# An antibody Fv against a Pirin C-terminal domain-containing protein

A loop phenylalanine, flanked by a tryptophan and a serine, marks this site on a Pirin C-terminal domain-containing protein from Gammaproteobacteria. The structures and outcomes here are computed predictions, plausible but untested by experiment.

Target sequence: MRKTFEFEVKGHNVKITNSWFSGAKLYVNGDLKDTDKTRVARGDVALLATNLGEAGFLQIKPLSTPFTVEMDAYLVVGNNSEHVYSSHKQLNQ

Starting Fv: VH: EVQLQESGPSLVKPSQTLSLTCSVTGDSITSDDWSWIRKFPGNKLEYMGYIDFDGDTEYHPSLKSRISITRDTSKNQYYLQLNSVTTEDTATYYCASDDKMVWGAGTTVTVSS VL: DIVLTQSPATLSVTPGDSVSLSCRASQSVNFFLHWYQQKSHESPRLLIKYATTRESGIPSRFSGSGSGTDFTLSINSVETEDFGMYFCQQTFLFPYTFGGGTKLEIK

The predicted pose of the binder on its target:
């Protein structure tokens, strides 16, 4: 199973690719920033992360099920963590 | 409907480089991860390594010093090079799609003087 | 490396018998365990992926069960076309590995 997730945060284009065979990759503005080969993720650990400079620290929390993989992204600035993307939850509450 | 076909020499001398080609039809090689797997006499299978959709590779640790997997996206082909072969490298070599889990027909390579 | 141990090495049966093939992993592979069939002079054919999911076009007499370390491929009412080699493969931890195989043969 292979899935691609794309979003924008603070003017940065973020792409995450996941393959159940070769793992996950995090790209920012087309540049590979991180990789992770964890096979089963519970949604509570940032398995991919990168620094976006003044915009903050981007954290990706993958969630695996037997049928799919989902991604949640958080932007951390100081003591604040903002949920900026979800592939499976609605964020504009 | 993805199909894979191995090609290359059936006989290679010890100390030489084994070079194989996998030709892929019915799908683009940029849409999957692609592996080489070999079956030794006696039915033991070894996963040798893969090239992913970005062209990054991962190799079996026992082969890491002498294996190379590359691709040519314009030809829809990927390749195995195995340096410094010995008779212990005699096997049937398969190419395979990792996400679709489809294998080629296999090609038997004998390493002998 | 994760070792996959298949048993029995050879299973002799009559067409119509129901059989179970075992694959045991040296450490957990979660659900990342796959079953292949290989007949003489043919490429491996995927039967079951991710422990329990039957591949499209595979007859319903084939089923997979288990998770973690203990896995079973079941064939309900073996047909003459089913004789051949059966391999399990794990894709949980690189290097990915295969079991030693079970030969299913006519009695």
């Amino acid at each position: 199973m292979r899935k691609t997730f794309e979003f924008e945060v603070k003017g940065h284009n973020v792409k995450i690719t996941n393959s159940w065979f070769s793992g996950a990759k995090l790209y920012v503005n087309g540049d590979l920033k991180d990789t992770d080969k964890t096979r089963v993720a519970r949604g509570d650990v940032a398995l991919l992360a990168t620094n976006l400079g003044e915009a903050g620290f981007l954290q990706i929390k993958p969630l695996s099920t037997p049928f799919t993989v989902e991604m949640d992204a958080y932007l951390v600035v100081g003591n604040n963590s903002e949920h900026v993307y979800s592939s499976h939850k609605q964020l504009n509450q | 409907e993805v199909q894979l076909q191995e090609s290359g020499p059936s006989l290679v001398k010890p100390s030489q480089t084994l070079s194989l080609t996998c030709s892929v039809t019915g799908d683009s090689i940029t849409s999957d991860d692609w592996s080489w797997i070999r079956k030794f006499p006696g039915n033991k299978l070894e996963y040798m390594g893969y090239i992913d959709f970005d062209g990054d590779t991962e190799y079996h640790p026992s082969l890491k010093s002498r294996i190379s997997i590359t691709r040519d996206t314009s030809k829809n082909q990927y390749y195995l090079q195995l340096n410094s072969v010995t008779t212990e490298d005699t096997a049937t070599y398969y190419c395979a799609s990792d996400d679709k889990m489809v294998w080629g027909a296999g090609t038997t390579v004998t390493v002998s003087s | 490396d994760i070792v996959l141990t298949q048993s029995p090495a050879t299973l002799s049966v009559t067409p119509g018998d129901s059989v179970s093939l075992s694959c045991r992993a040296s450490q957990s592979v979660n659900f990342f365990l796959h079953w292949y069939q290989q007949k003489s002079h043919e490429s491996p054919r995927l039967l079951i992926k991710y422990a329990t999911t039957r591949e499209s076009g595979i007859p319903s007499r084939f089923s997979g069960s288990g998770s973690g370390t203990d896995f079973t491929l079941s064939i309900n009412s073996v047909e003459t076309e089913d004789f051949g080699m059966y391999f399990c493969q794990q894709t949980f931890l690189f290097p990915y590995t295969f079991g030693g195989g079970t030969k299913l043969e006519i009695k």

Numbering is sequential along each chain. Antibody residues carry VH or VL, and residues without a prefix belong to the target. Each mutant is built on and compared with the template, the best design so far.

## Around target W20, F21 and R39

Is the VH T30W/VL Y50E mutant predicted to be a stronger binder?

Prediction: No, it is weaker. In the template, the backbone of VH T30 hydrogen-bonds to R2, and VL Y50 rests against W20. The mutant has no reliable pose. Glutamate may be a poor partner for the tryptophan ring, but the added bulk in VH could also be responsible.

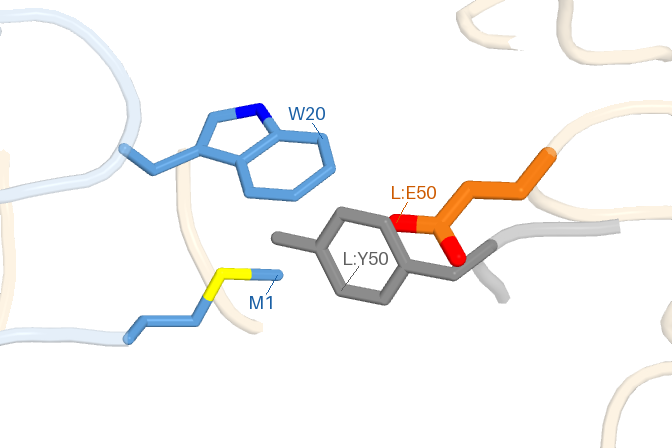
VL Y50E near M1 and W20, with the old side chain gray, the new one orange and target residues blue. Dashes in these pictures mark polar contacts in a single prediction; a bond that most other predictions lack is treated as absent in the text.

With VH Y50Q/VL Y96R, would you expect a stronger or weaker binder?

Prediction: Weaker. Both tyrosines lie against F21. VH Y50 also touches S22, while VL Y96 hydrogen-bonds to R39 and the F21 backbone. The model cannot place the mutant with confidence. Removing both rings probably leaves F21 poorly covered, and the new arginine may repel R39.

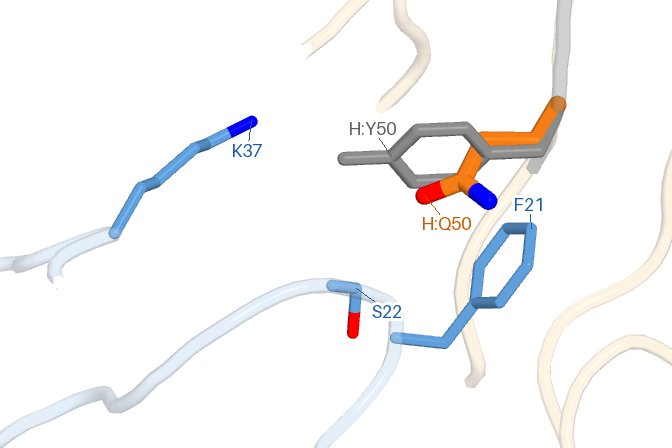
VH Y50Q, laid onto the template's pose, with F21, S22 and K37.

Is VL F92L a predicted upgrade over the template?

Prediction: No, it is a downgrade. VL F92 in CDR-L3 lies against R39 and hydrogen-bonds to it through the backbone. With leucine, the pose is uncertain. A flat ring may support the arginine better than a branched side chain does.

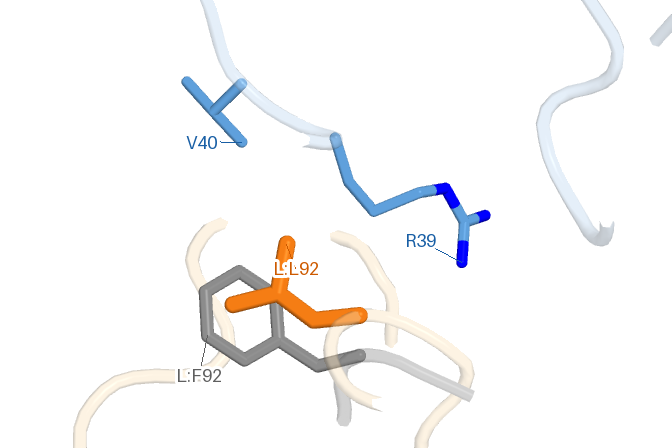
VL F92L beside R39 and V40.

If you introduce VH D32N/VL T91V, does predicted binding go down?

Prediction: Yes, it drops. VH D32 only grazes R2, whereas VL T91 contacts F21 and makes a backbone hydrogen bond to R39. No dependable pose emerges. Valine can make the same backbone bond, so these contacts do not explain the loss.

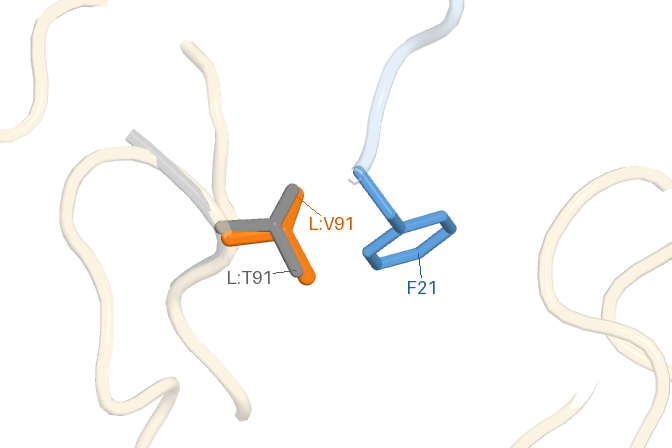
VL T91V next to F21.

Is the modelled effect of VH D98N/VL Y96F on affinity positive, negative or null?

Prediction: Positive. Both positions stay against F21, although VL F96 gives up the tyrosine's hydrogen bonds to R39 and the F21 backbone. Nearby, VH D99 leaves M1 for a salt bridge with R2 and a hydrogen bond to S19. Removing a charge and a hydroxyl plausibly suits the nonpolar F21 ring, though neither substitution is tested alone. Both enter the template.

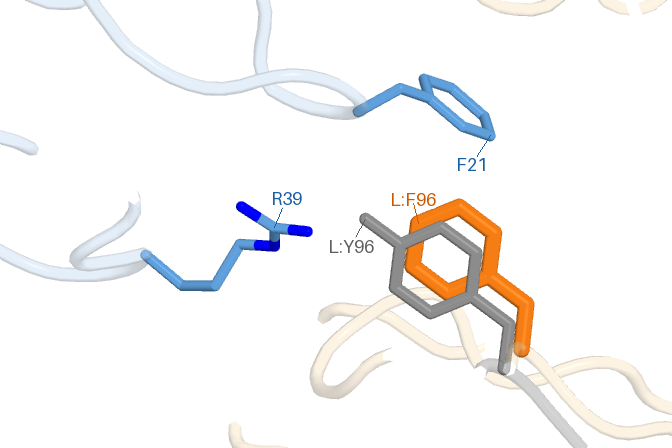
VL Y96F with F21 and R39.

## Around target M1 and R2

A colleague expects VH D99E to bind more poorly than the template. Does the model agree?

Prediction: Yes, binding is weaker. The longer glutamate in CDR-H3 lies against M1 and R2 and hydrogen-bonds to their backbone, but loses the R2 salt bridge and the S19 hydrogen bond. In this template, the exchange appears unfavorable.

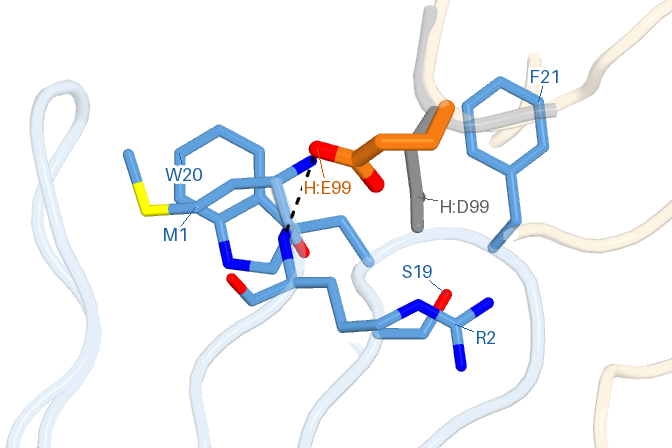
VH D99E with M1, R2, S19, W20 and F21.

Is the VH D33N/Y50W/D54G/D99R mutant expected to bind more strongly?

Prediction: No, it is far weaker. In the template, VH D33 and VH D99 pair with R2 and hydrogen-bond to S19, VH D54 engages K25 and Y27, and VH Y50 touches S22. The mutant has no trustworthy pose. Stripping acids from a basic surface and adding an arginine probably spoils the charge match.

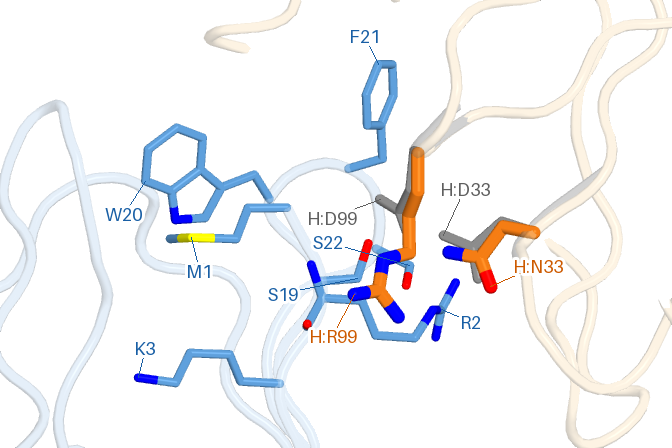
VH D99R and VH D33N, laid onto the template's pose, with M1, R2, S19 and S22 among the nearby residues.

Would you expect VH F53P to give a stronger or weaker binder?

Prediction: Much stronger. Proline keeps the contact with R2 and gives up the one with T17, while VH D99 regains its packing and backbone hydrogen bond with M1. The contacts alone hardly explain so large a gain. Proline may stiffen CDR-H2 in a shape that presents its aspartates to K25. This becomes the template.

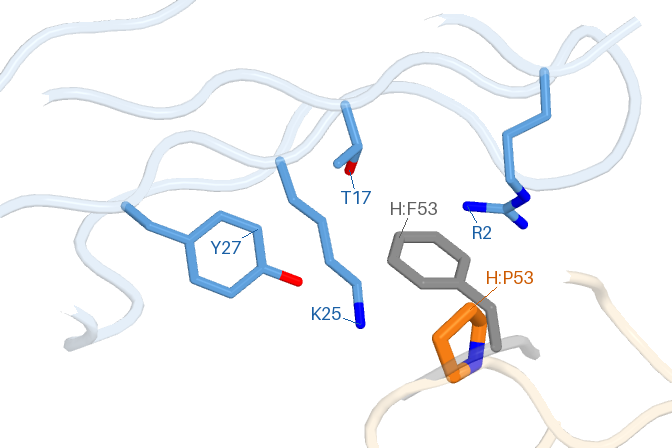
VH F53P with R2, T17, K25 and Y27.

Is VH D99E/VL N30Y/F31W/L93N an upgrade in predicted binding?

Prediction: Yes, it is an upgrade. In CDR-L1, VL Y30 keeps the V40 contact, and VL W31 adds V40 and S64 to the old contacts with W20, T65 and P66. VL position 93 makes no lasting contact before or after. VH E99 again loses the R2 salt bridge and S19 bond, holding the M1 and R2 backbone instead.

Since VH D99E alone was unfavorable in an earlier template, the larger rings covering a mostly nonpolar patch are a likely, but unproven, source of the gain. All four substitutions are carried forward.

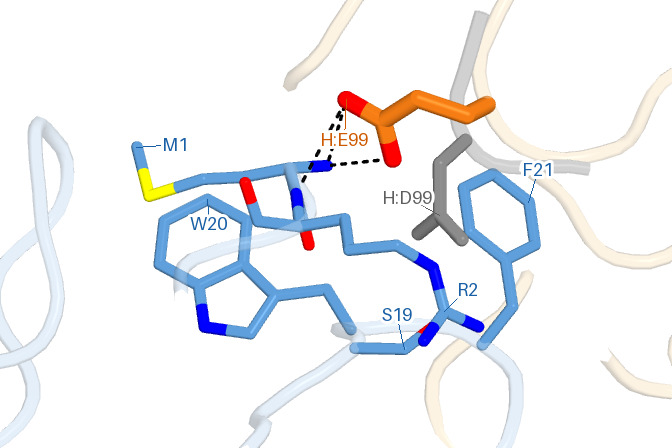
VH D99E with M1, R2, S19, W20 and F21.

## The edge at target R39 and V40

If you introduce VH S31D/VL Y30D, does modelled binding fall?

Prediction: Yes, it drops sharply. VH position 31 only brushes R2 either way, VL D30 still touches V40, and VH E99 gains a hydrogen bond to S19. The contacts reveal little, but a carboxylate against nonpolar V40 may be costly to strip of water, and VH D31 gains no salt bridge in return.

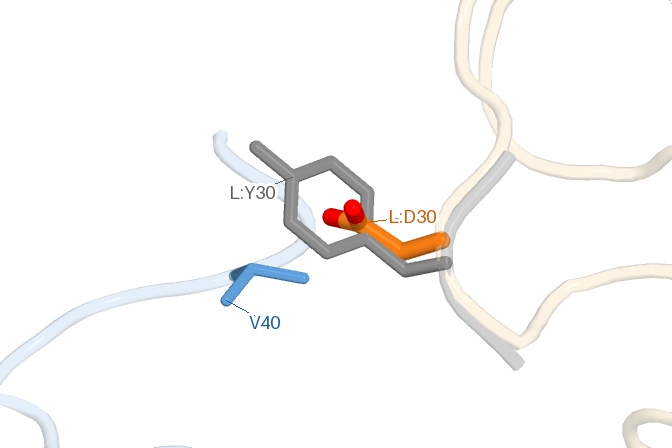
VL Y30D beside V40.

Is the predicted effect of VH D52N/VL Y50F/F92L/F96L positive, negative or null?

Prediction: Strongly negative. VH N52 loses the K25 salt bridge and merely grazes S22. VL F50 loses the hydrogen bond to the M1 backbone and most of its contact with W20. VH D33 also loses its R2 salt bridge, and VH Y50 shifts from S22 and K37 to F21. Both leucines keep their predecessors' contacts, so the lost polar interactions are the likelier cause.

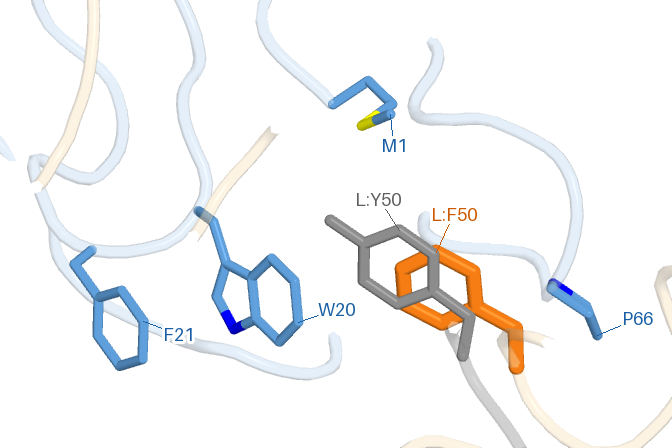
VL Y50F with M1, W20, F21 and P66.

Your colleague thinks VL F92Y will bind more poorly than the template. Is that the computed result?

Prediction: No, binding is comparable. Tyrosine lies against R39 and keeps the backbone hydrogen bond, while its hydroxyl adds no contact. Either ring seems to serve, and the template keeps phenylalanine.

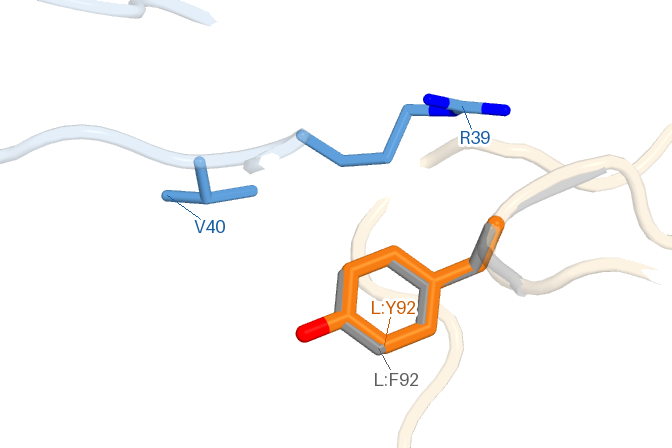
VL F92Y beside R39 and V40.

## The face under CDR-H2 and CDR-H3

Is the VH E99Y mutant predicted to be a stronger binder?

Prediction: No, it is much weaker. VH E99 nestles against M1 and R2 and hydrogen-bonds to their backbone. With tyrosine, the model finds no convincing pose. This spot probably needs an acid, and a bulky neutral ring may also crowd it.

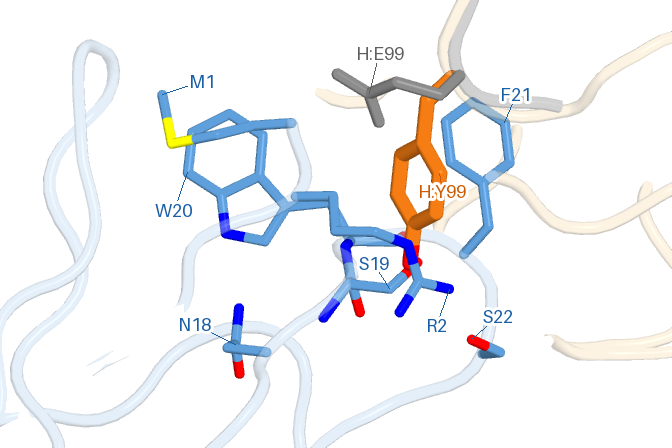
VH E99Y, laid onto the template's pose, with M1, R2, S19 and their neighbors.

With VH Y50L/D54K/VL Y30R/T91V, would you expect stronger or weaker binding?

Prediction: Far weaker. In the template, VH Y50 contacts S22 and hydrogen-bonds to K37, VH D54 engages K25 and Y27, VL Y30 covers V40, and VL T91 meets F21 and R39. The mutant's pose is unresolved. Lysine facing K25 is an obvious suspect, though any of the substitutions could contribute.

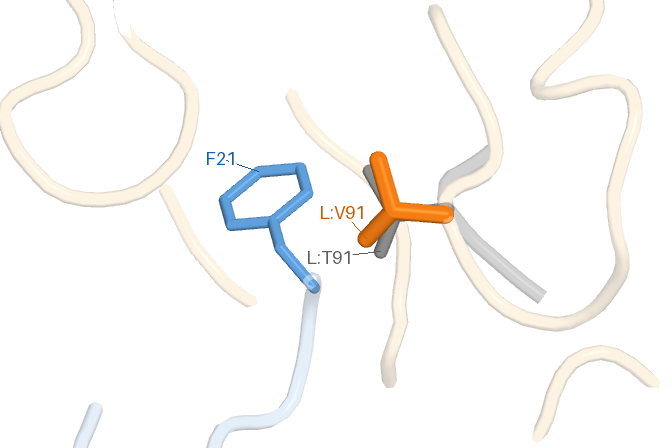
VL T91V next to F21.

Is VH Y50V/N98T/M101H/VL Y50S a predicted upgrade?

Prediction: No, it is a large downgrade. VH V50 trades S22 and K37 for F21, while VH positions 98 and 101 move from F21 to W20. VL S50 loses M1 and W20 and only skims P66, and VL W31 and VL F32 also lose W20. The smaller side chains seem to let the target's aromatic loop settle less favorably.

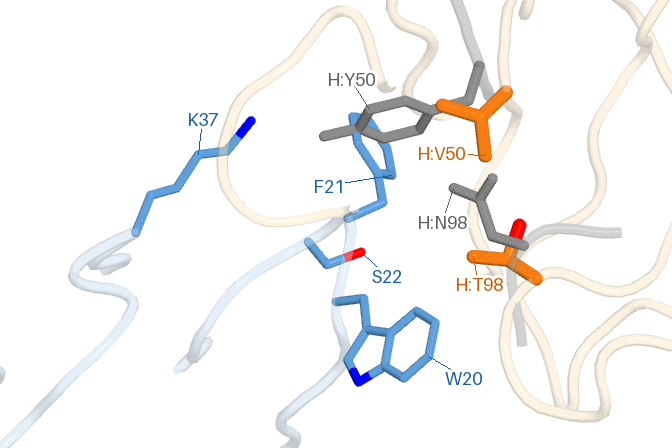
VH Y50V and VH N98T with W20, F21, S22 and K37.

If you introduce VH P53D, does predicted binding go down?

Prediction: Yes, it drops. Aspartate keeps the R2 contact and adds salt bridges to R2 and K25, but VH D56 loses its own bridge to K25 and VL F32 loses V40. The extra acid may compete with its neighbors, and the loop presumably misses proline's rigidity.

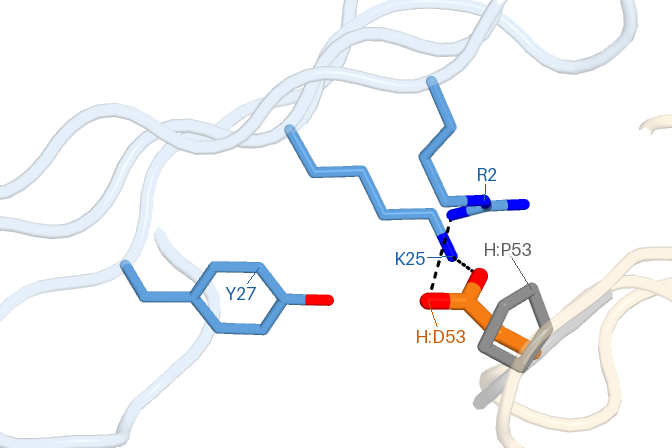
VH P53D with R2, K25 and Y27.

Is the computed effect of VH Y50L/N98D/VL Y50R/T91P positive, negative or null?

Prediction: Strongly negative. VH L50 loses S22 and K37 and scarcely reaches F21. VH D98 returns a charge to the side of F21, and VH M101 loses contact with that ring. VL R50 stays on W20 but hydrogen-bonds to the backbone of P66 instead of M1, while VL P91 keeps the threonine's contacts. A poorer fit around F21 is plausible, but no single substitution can be blamed.

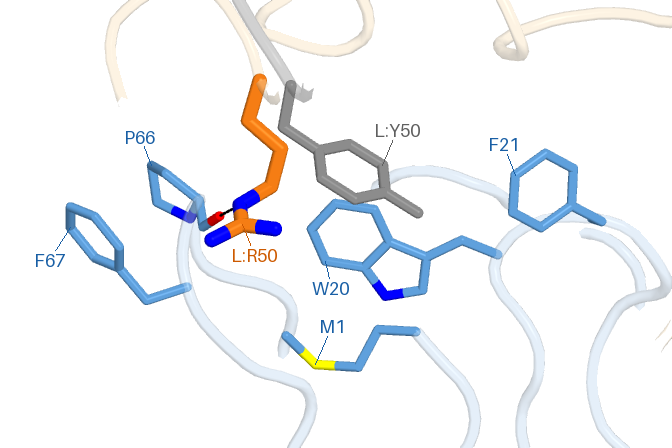
VL Y50R with M1, W20, F21, P66 and F67.

## The whole interface

The best design carries VH F53P/D98N/D99E and VL N30Y/F31W/L93N/Y96F. It has a confidently modelled interface and is predicted to bind far better than the starting Fv.

Final Fv: VH: EVQLQESGPSLVKPSQTLSLTCSVTGDSITSDDWSWIRKFPGNKLEYMGYIDPDGDTEYHPSLKSRISITRDTSKNQYYLQLNSVTTEDTATYYCASNEKMVWGAGTTVTVSS VL: DIVLTQSPATLSVTPGDSVSLSCRASQSVYWFLHWYQQKSHESPRLLIKYATTRESGIPSRFSGSGSGTDFTLSINSVETEDFGMYFCQQTFNFPFTFGGGTKLEIK

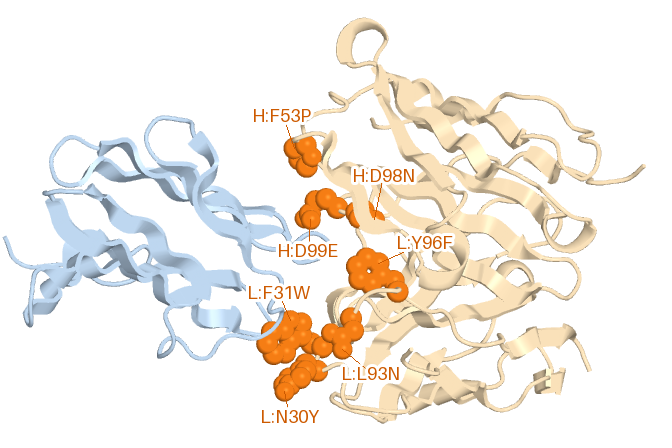
The final complex, with the target pale blue, the binder pale orange and side chains that differ from the start as orange spheres.

The predictions favor uncharged neighbors for F21, supplied by VH N98, VH M101, VL T91 and VL F96. They favor aromatic cover for W20, V40 and P66, from VL Y30, VL W31, VL F32 and VL Y50, and phenylalanine or tyrosine at VL 92 against R39.

On the basic side, they favor acids: VH D33 for R2, VH D52, VH D54 and VH D56 for K25, VH E58 for K37, and an acid at VH 99 by the target's N-terminus. Proline at VH 53 gives the clearest single predicted gain.

The predictions argue against positive charges facing R2, K25 or R39, an acid against V40, and a further acid at VH 53, even one that forms salt bridges. Every mutant replacing VH Y50 or VL Y50 is also predicted to be weaker, so both tyrosines look worth keeping, although neither is changed alone.